# A nanobody against a STAS domain protein

## The starting interface

The starting design is a nanobody (VHH) that lays its CDR3 along a strand of the target, a STAS domain-containing protein from Streptosporangiales.

Target sequence: MTQPTPDPAAPAAGLRVEPLIGRTGFQATGEVNAVNRSMWESALDASVAAAGSGALAGPVVHLDLSELTRVDAGGAAAVAASAGRLGPDGRIVLHSPPPHLPRILDVLWPRVPGIEVEP

Starting nanobody: QGQLVESGGGLVQPGGSLRLSCADAGSGFATNAVAWYRQAPGKERELVARISASGGTFYADFVKGRFTISRDNAKSTLYLQMNSLKPEDTAMYYCARIEREGTIRILYWGQGTRVTVSA

The predicted pose of the binder on its target:
């Protein structure tokens, strides 16, 4: 009975996602694992679909990962796939990701363009 | 991590000049690319100019020869000389150190300095 719940809608298996204000993308809290992979993938899919086709800069998706503690290889694969779907001018910007996420992406998907990190 | 501090912004008339400076207290200035970006209200940050560790430069098309990027590795300082300023150059200007992990760029930002160009 000592476990606080910050959201009454209780996120599935320790993952919560909330759309960002003023930017395309979302904030994620908790961790990404096999149990909540579909929630993670759905948030990414929605963000890719919502990314505007800006004539000057290409589509950009922002992920605020400052409250995310873990991402497994399947979660990293979803990020790589989403970057691919944005096209060669698209970018996914990872804000304050857990350090292992950029490492997994570099090791397993070294040729996926358009992933940037802001630590 | 380094601390990047921009200075030299201000209010100028069209056709005027400003020189921006960025002091990087971190370890890694001399061995990494550094760049100036800008952000106007309601827009994504955009690259203005970049200079590699070896001194190779790149300028965005909108610069059109009006700006000159330079670096002093002994002082760990990045500069942007801005001439022939136009109202559309009004923005927050950010210094960035760009580190790489494979194909992934890791961007470290300063706090920005404001440039306002108006009659």
């Amino acid at each position: 009975m000592t476990q606080p719940t910050p959201d009454p809608a209780a996120p599935a298996a320790g993952l919560r996602v909330e759309p960002l204000i003023g930017r395309t993308g979302f904030q994620a809290t908790g961790e990404v694992n096999a149990v909540n992979r579909s929630m993670w993938e759905s948030a990414l899919d929605a963000s890719v679909a919502a990314a505007g086709s800006g004539a000057l800069a290409g589509p950009v998706v922002h992920l605020d990962l400052s409250e995310l503690t873990r991402v497994d290889a399947g979660g990293a694969a979803a990020v790589a796939a989403s970057a691919g779907r944005l096209g060669p001018d698209g970018r996914i910007v990872l804000h304050s990701p857990p350090p292992h996420l950029p490492r997994i992406l570099d090791v397993l998907w070294p040729r996926v363009p358009g992933i940037e990190v802001e630590p | 991590q380094g601390q990047l501090v921009e200075s030299g912004g201000g209010l100028v008339q069209p056709g005027g000049s400003l020189r921006l400076s960025c002091a990087d207290a971190g370890s890694g200035f001399a061995t990494n690319a550094v760049a100036w970006y800008r952000q106007a209200p309601g827009k994504e940050r955009e690259l203005v100019a970049r200079i590699s560790a070896s001194g190779g430069t790149f300028y965005a098309d909108f610069v059109k020869g009006r700006f000159t990027i330079s670096r002093d590795n002994a002082k760990s300082t990045l500069y942007l000389q801005m001439n022939s300023l136009k109202p559309e150059d009004t923005a927050m200007y950010y210094c960035a150190r760009i580190e790489r992990e494979g194909t992934i760029r890791i961007l470290y930002w300063g706090q920005g300095t404001r440039v306002t160009v108006s009659a």

Numbering is sequential along each chain and follows no antibody scheme. All structures and binding effects here are predicted by computation rather than measured at the bench.

Binder R105 and L107 form backbone hydrogen bonds with target V117 and lie against target E116, while binder I106 and Y108 touch target P119. Binder residues 101 to 104 meet the target helix around D106 and the loop at P110. From the framework, E44 and W109 hydrogen-bond to target H62 and E118, respectively.

Each mutant is made from, and compared with, the best design so far, called the baseline.

## The strand and the neighbouring helix

R105H replaces the binder arginine that forms a salt bridge with target E116. The mutant ranks lower. It cannot be placed reliably on the target, so its contacts are unknown, but a shorter, mostly neutral histidine probably cannot keep the charge pair.

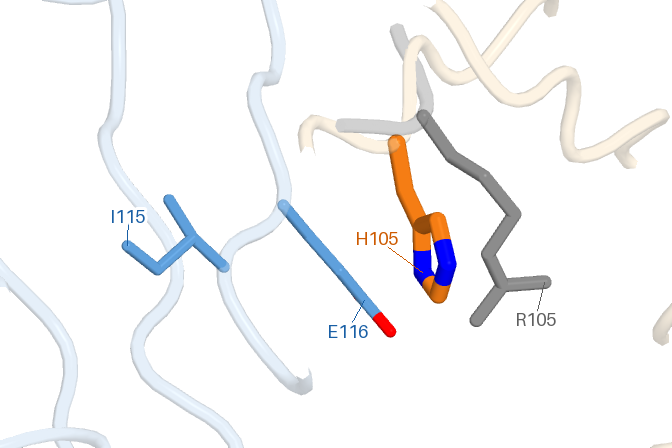
R105H near target I115 and E116, with the old side chain gray, the new one orange and target residues blue. The close-ups each come from a single predicted structure, whose polar contacts are dashed; the text follows the consensus of the predictions, so the two can differ.

R105Y exchanges the same partner of target E116 for tyrosine. Predicted affinity decreases. The pose is again uncertain, and loss of the positive charge would account for both results.

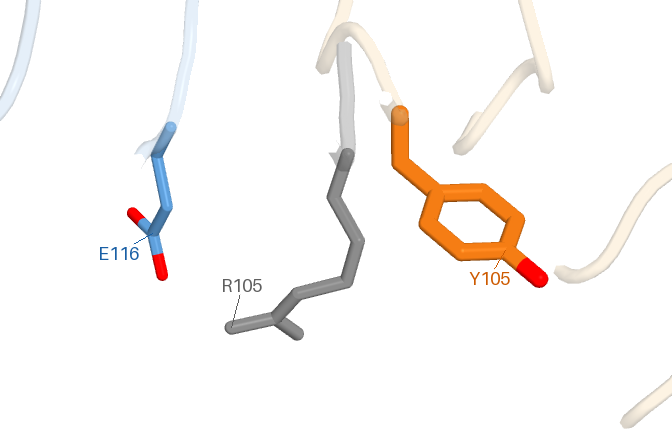
R105Y laid onto the earlier design's pose, beside target E116.

I104V shortens the binder isoleucine that sits against target L105, D106 and I115. It underperforms in silico. No dependable pose emerges, though valine may be too small to fill the space between helix and strand.

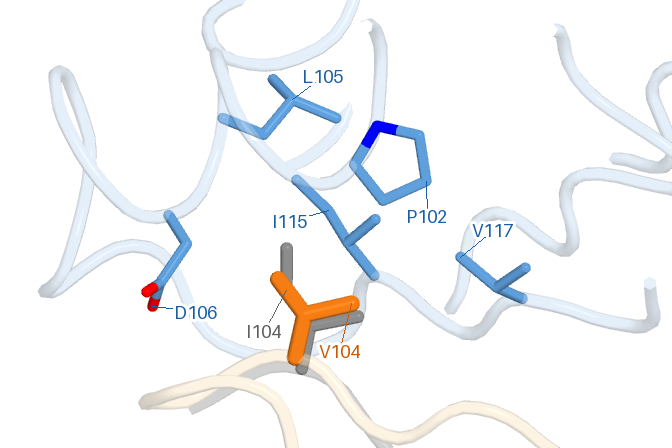
I104V among target P102, L105, D106, I115 and V117.

L107F puts a ring in place of the binder leucine that rests on target E116 and pairs with the backbone of target V117. Predicted affinity is far higher, and the mutant becomes the baseline. Phenylalanine has the same partners, so the contacts alone do not explain the gain. Its broad face may cover the E116 side chain more fully.

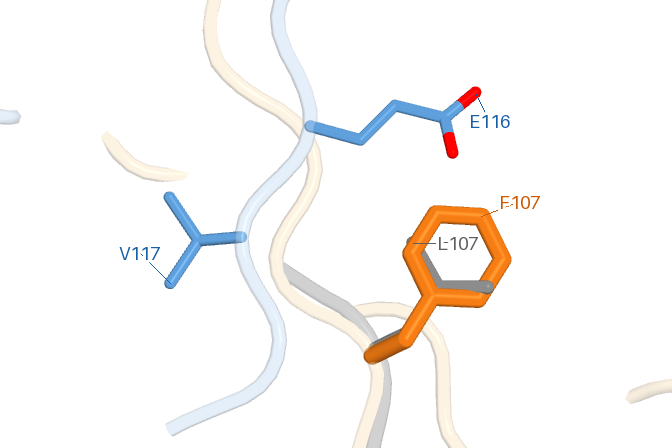
L107F beside target E116 and V117.

## CDR3 across the helix, loop and strand

G102R+T103I+I106W alters a glycine that grazes target D106, a threonine hydrogen-bonded to target D106 and P110, and an isoleucine lying on target V117 and P119. The combination is predicted to destabilize the complex. Binder R102 gains a salt bridge to target D106, and binder W106 and I104 reach target P102, but binder I103 lacks the threonine's side-chain hydrogen bonds. New contacts need not mean a better design, and the cost cannot be assigned to any one substitution.

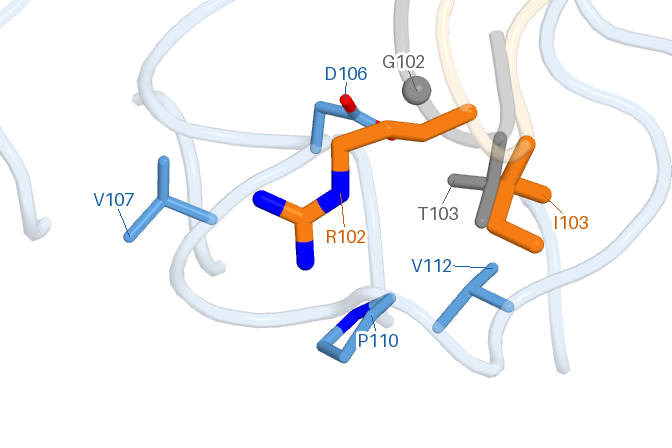
T103I and G102R with target D106, V107, P110 and V112.

In G28S+S52E+E101L+F107V, the first two positions have no steady target contact. Binder E101 touches target R103 in this baseline, and F107 covers target E116. The mutant ranks higher, and all four substitutions are carried forward. Binder L101 settles against target P102 and D106, and I104 adds target P102 and L105. Binder T103 trades its bonds to target D106 for one to the backbone of target V112, while binder V107 loses touch with E116. Replacing an acid with leucine near the acidic target D106 plausibly outweighs losing the ring, though neither effect is isolated.

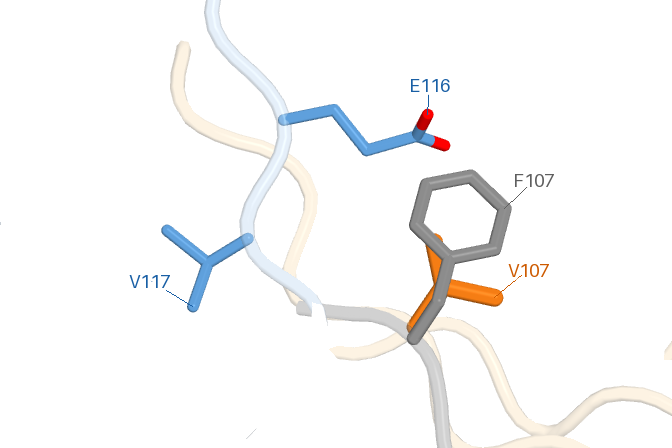
F107V next to target E116 and V117.

G102R+R105G+Y108H changes the glycine beside target D106, the arginine paired with target E116 and the tyrosine on target P119. Predicted affinity decreases sharply. The nanobody shifts, bringing its E44 into a salt bridge with target R23 and its R50 near the like-charged target R91. Binder R102 contacts target D106, but G105 keeps only backbone bonds and H108 has no steady partner. Lost side-chain contacts along the strand are a likely contributor.

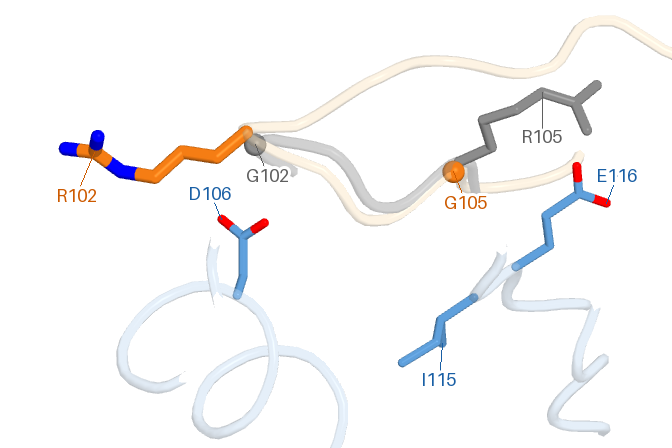
R105G and G102R with target D106, I115 and E116.

T103W removes the binder hydroxyl that bonds to the backbone of target P110 and V112. The mutant ranks about level with the baseline and is not kept. Tryptophan leans on target R111 and P113 instead, so added packing may roughly repay the lost hydrogen bonds.

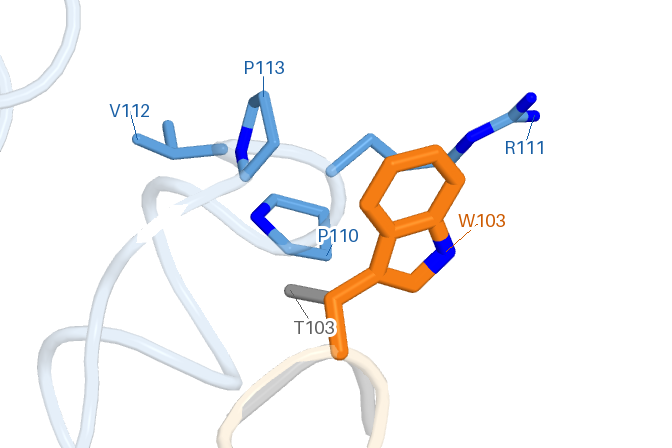
T103W at the target loop of P110, R111, V112 and P113.

L101N+R105M+V107D replaces the leucine on target P102 and D106, the arginine at target E116 and the valine whose backbone pairs with target V117. It underperforms badly in silico. There is no trustworthy pose to inspect, but removing a positive charge and adding a negative one beside E116 would be expected to hurt.

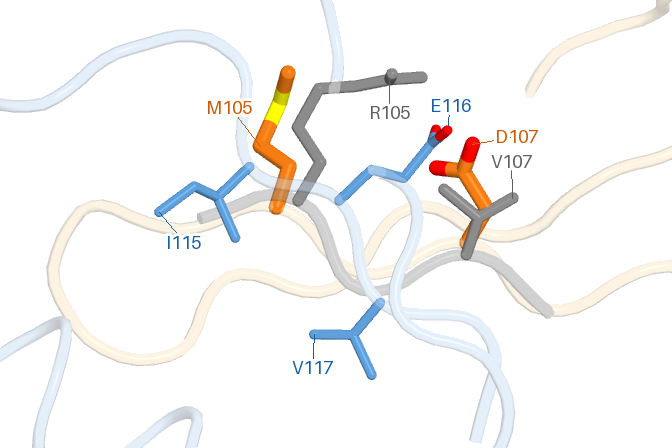
R105M and V107D laid onto the earlier design's pose, near target I115, E116 and V117.

A30S+S54D+V107F changes two binder residues without steady contacts, along with the valine that meets target V117 only through its backbone. Predicted affinity increases, making this triple mutant the baseline. Binder F107 lies against target E116 again, while I104 loses target L105. The ring is the likeliest cause, given the effect of L107F alone, although the other two substitutions may contribute.

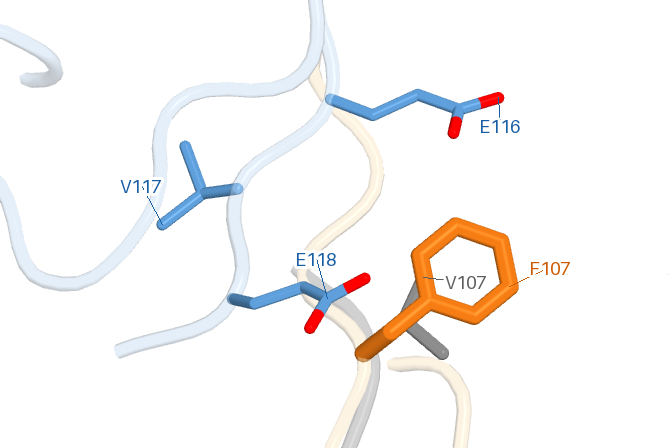
V107F alongside target E116, V117 and E118.

T103F+I104W+I106S+F107N replaces the threonine bonded to the target loop, the isoleucine between target P102, D106 and I115, and the residues resting on target V117, P119 and E116. This mutant ranks far lower. Its placement is unresolved. Tryptophan may crowd the helix, while serine and asparagine offer the strand little nonpolar surface.

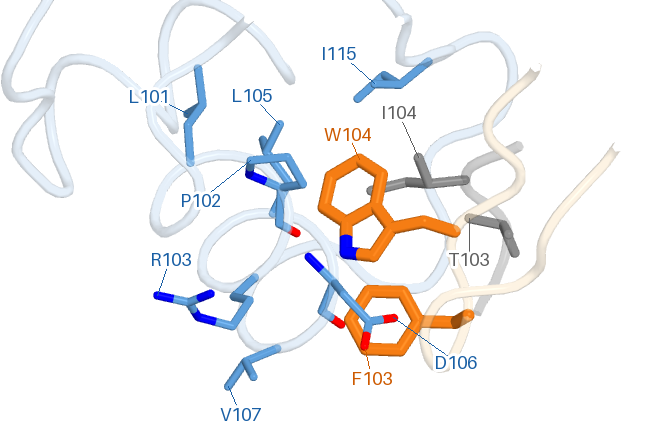
I104W and T103F laid onto the earlier design's pose, with target residues including P102, L105, D106 and I115.

E99R+L101R+F107L involves a glutamate with no steady contact, the leucine on target P102 and D106, and the ring on target E116. Together they are predicted to destabilize the complex considerably. Binder R101 forms a salt bridge with target D106 and touches target R103 but leaves P102, while binder L107 keeps the ring's partners. Leucine already trails phenylalanine at position 107, and the new charge pair apparently does not compensate.

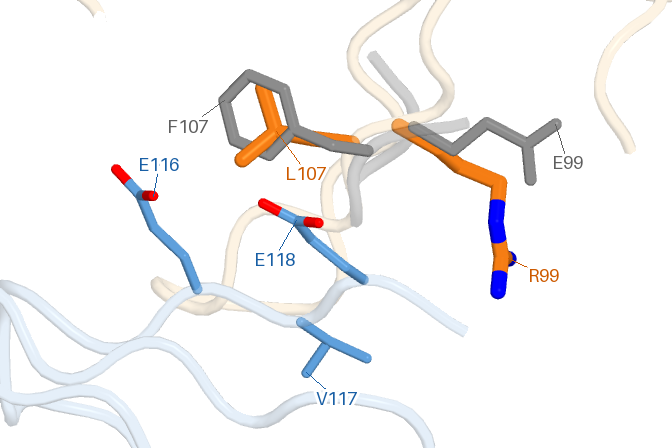
F107L and E99R, with target E116, V117 and E118.

A53N+L101S+F107L changes a noncontacting CDR2 alanine and, again, the binder residues on the target helix and E116. Predicted affinity is much lower. In a shifted pose, binder S101 hydrogen-bonds to target D106, and L107 only brushes target P119. Binder T103 moves from the loop to the helix, and I104 loses target P102. Less nonpolar bulk at positions 101 and 107 may let CDR3 slide.

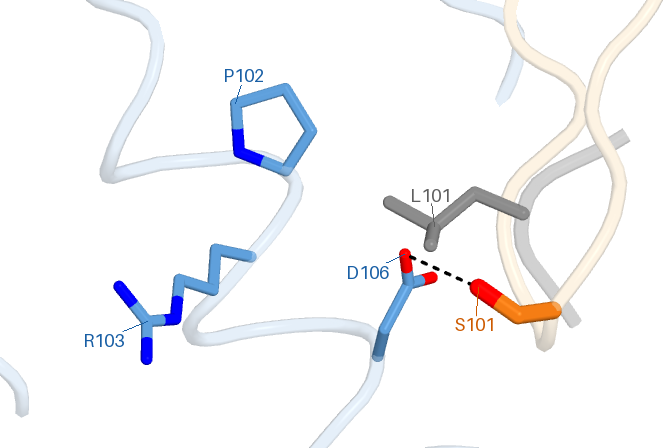
L101S facing target P102, R103 and D106.

T103Y+R105Y+F107H replaces the threonine bonded to target P110 and V112, plus the arginine and phenylalanine that engage target E116. The mutant underperforms by a wide margin in silico. Binder Y103 rests on target R111 and P113. Binder Y105 and H107 keep their backbone bonds to target V117 but no longer engage E116, which suggests that backbone pairing needs support from side chains.

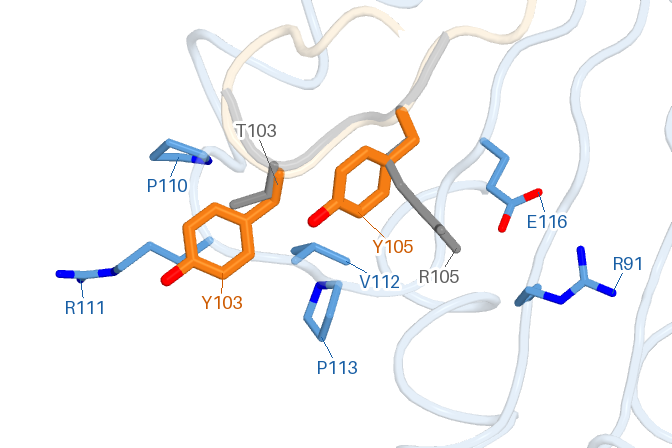
T103Y and R105Y with target R91, P110 to P113, and E116.

I104E+R105Y+I106D puts acids in place of the isoleucines that touch the target helix and strand, and removes the arginine paired with target E116. Predicted affinity decreases steeply. No pose is reliable, but lost hydrophobic packing and repulsion from target D106, E116 and E118 are plausible causes.

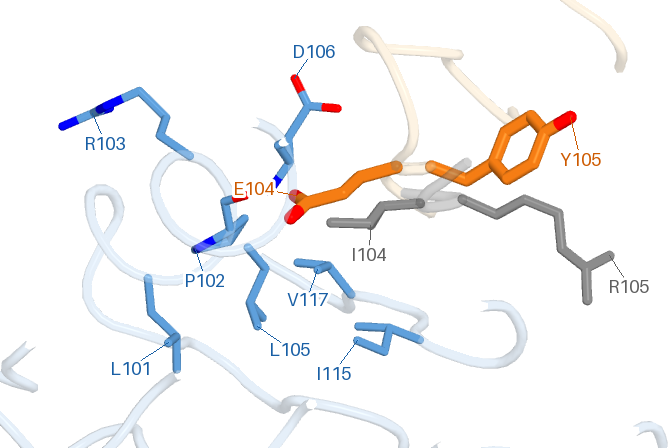
R105Y and I104E laid onto the earlier design's pose, with target residues including P102, D106, I115 and V117.

## The strand surface and the outlying CDRs

F107K swaps the binder ring over target E116 for a positive side chain. It ranks lower than the baseline. Lysine keeps the backbone pairing and forms a salt bridge with E116, but also comes close to target R91. That repulsion, along with loss of the ring, may outweigh the attraction.

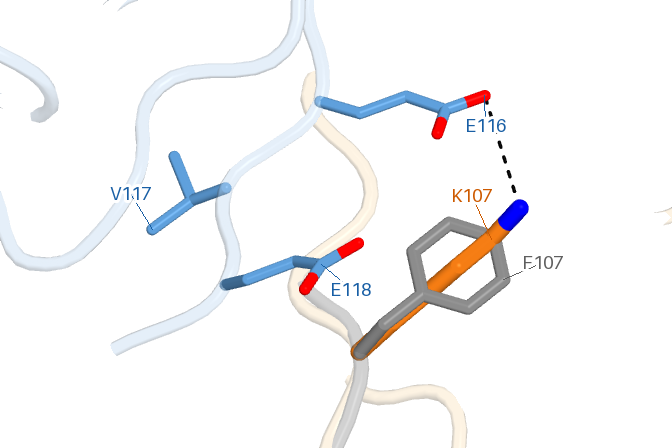
F107K beside target E116, V117 and E118.

T31I+D54Y+F58Y alters CDR1 and CDR2 residues that make no lasting contact with the target. Predicted affinity is essentially unchanged, and the baseline stays. The new side chains find no steady partners either, which probably explains the neutral result.

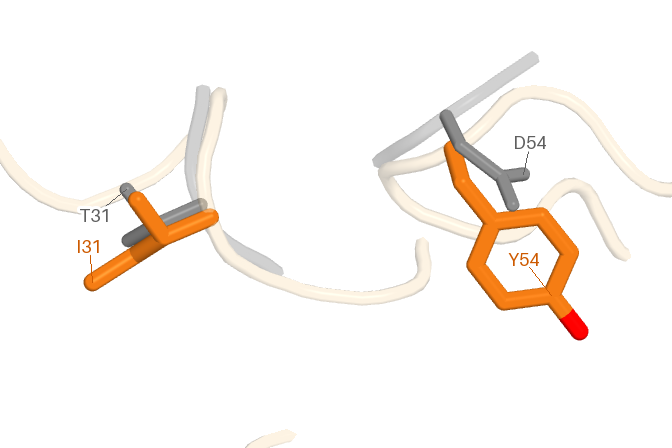
T31I and D54Y, with no target residue near enough to be drawn.

V34M+F58Y+F107V combines changes at two noncontacting binder positions with replacement of the ring on target E116. The mutant underperforms in silico. Binder V107 still touches E116 and binder I104 regains target L105, but framework E44 loses its hydrogen bond to target H62. Loss of the ring is a likely cause, although V34M may also disturb the nanobody itself.

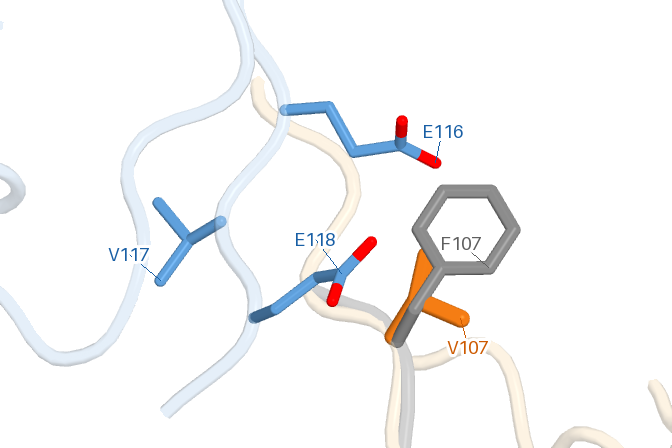
F107V against target E116, V117 and E118.

## The whole interface

The best design overall is the baseline set by A30S+S54D+V107F. It differs from the start by G28S+A30S+S52E+S54D+E101L+L107F, ranks far higher, and has a confidently predicted interface.

Final nanobody: QGQLVESGGGLVQPGGSLRLSCADAGSSFSTNAVAWYRQAPGKERELVARIEADGGTFYADFVKGRFTISRDNAKSTLYLQMNSLKPEDTAMYYCARIERLGTIRIFYWGQGTRVTVSA

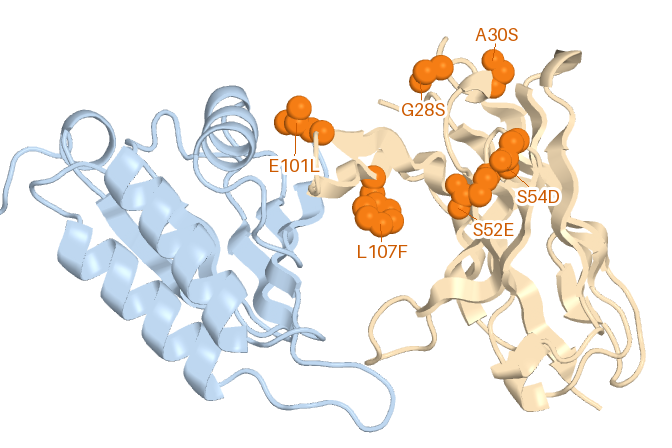
The final complex, with the target pale blue, the binder pale orange and side chains that differ from the start as orange spheres.

The predictions favor a CDR3 that pairs its backbone with target V117 and engages target E116 through arginine at binder position 105 and phenylalanine at 107. Single substitutions support both choices, as well as isoleucine over valine at 104, between the target helix and I115.

Leucine at binder position 101, on target P102 and D106, and isoleucine at 106, on target V117 and P119, also appear favored, though that evidence comes only from combined substitutions. Binder position 103 accepts either threonine bonding to the target loop or tryptophan lying against it. Binder Y108 on target P119, W109 on target E118, and E44 on target V60 and H62 complete the interface, while the CDR1 and CDR2 positions tried make no steady contact.

The predictions disfavor losing the charge at binder position 105, shrinking 104, or replacing the phenylalanine at 107. Combinations that put acids at 104, 106 or 107 also fare poorly against this acidic surface. Every mutant that adds a positive side chain to pair with target D106 or E116 ranks lower, so the favored binder keeps its existing salt bridge and surrounds it with well-fitted nonpolar side chains.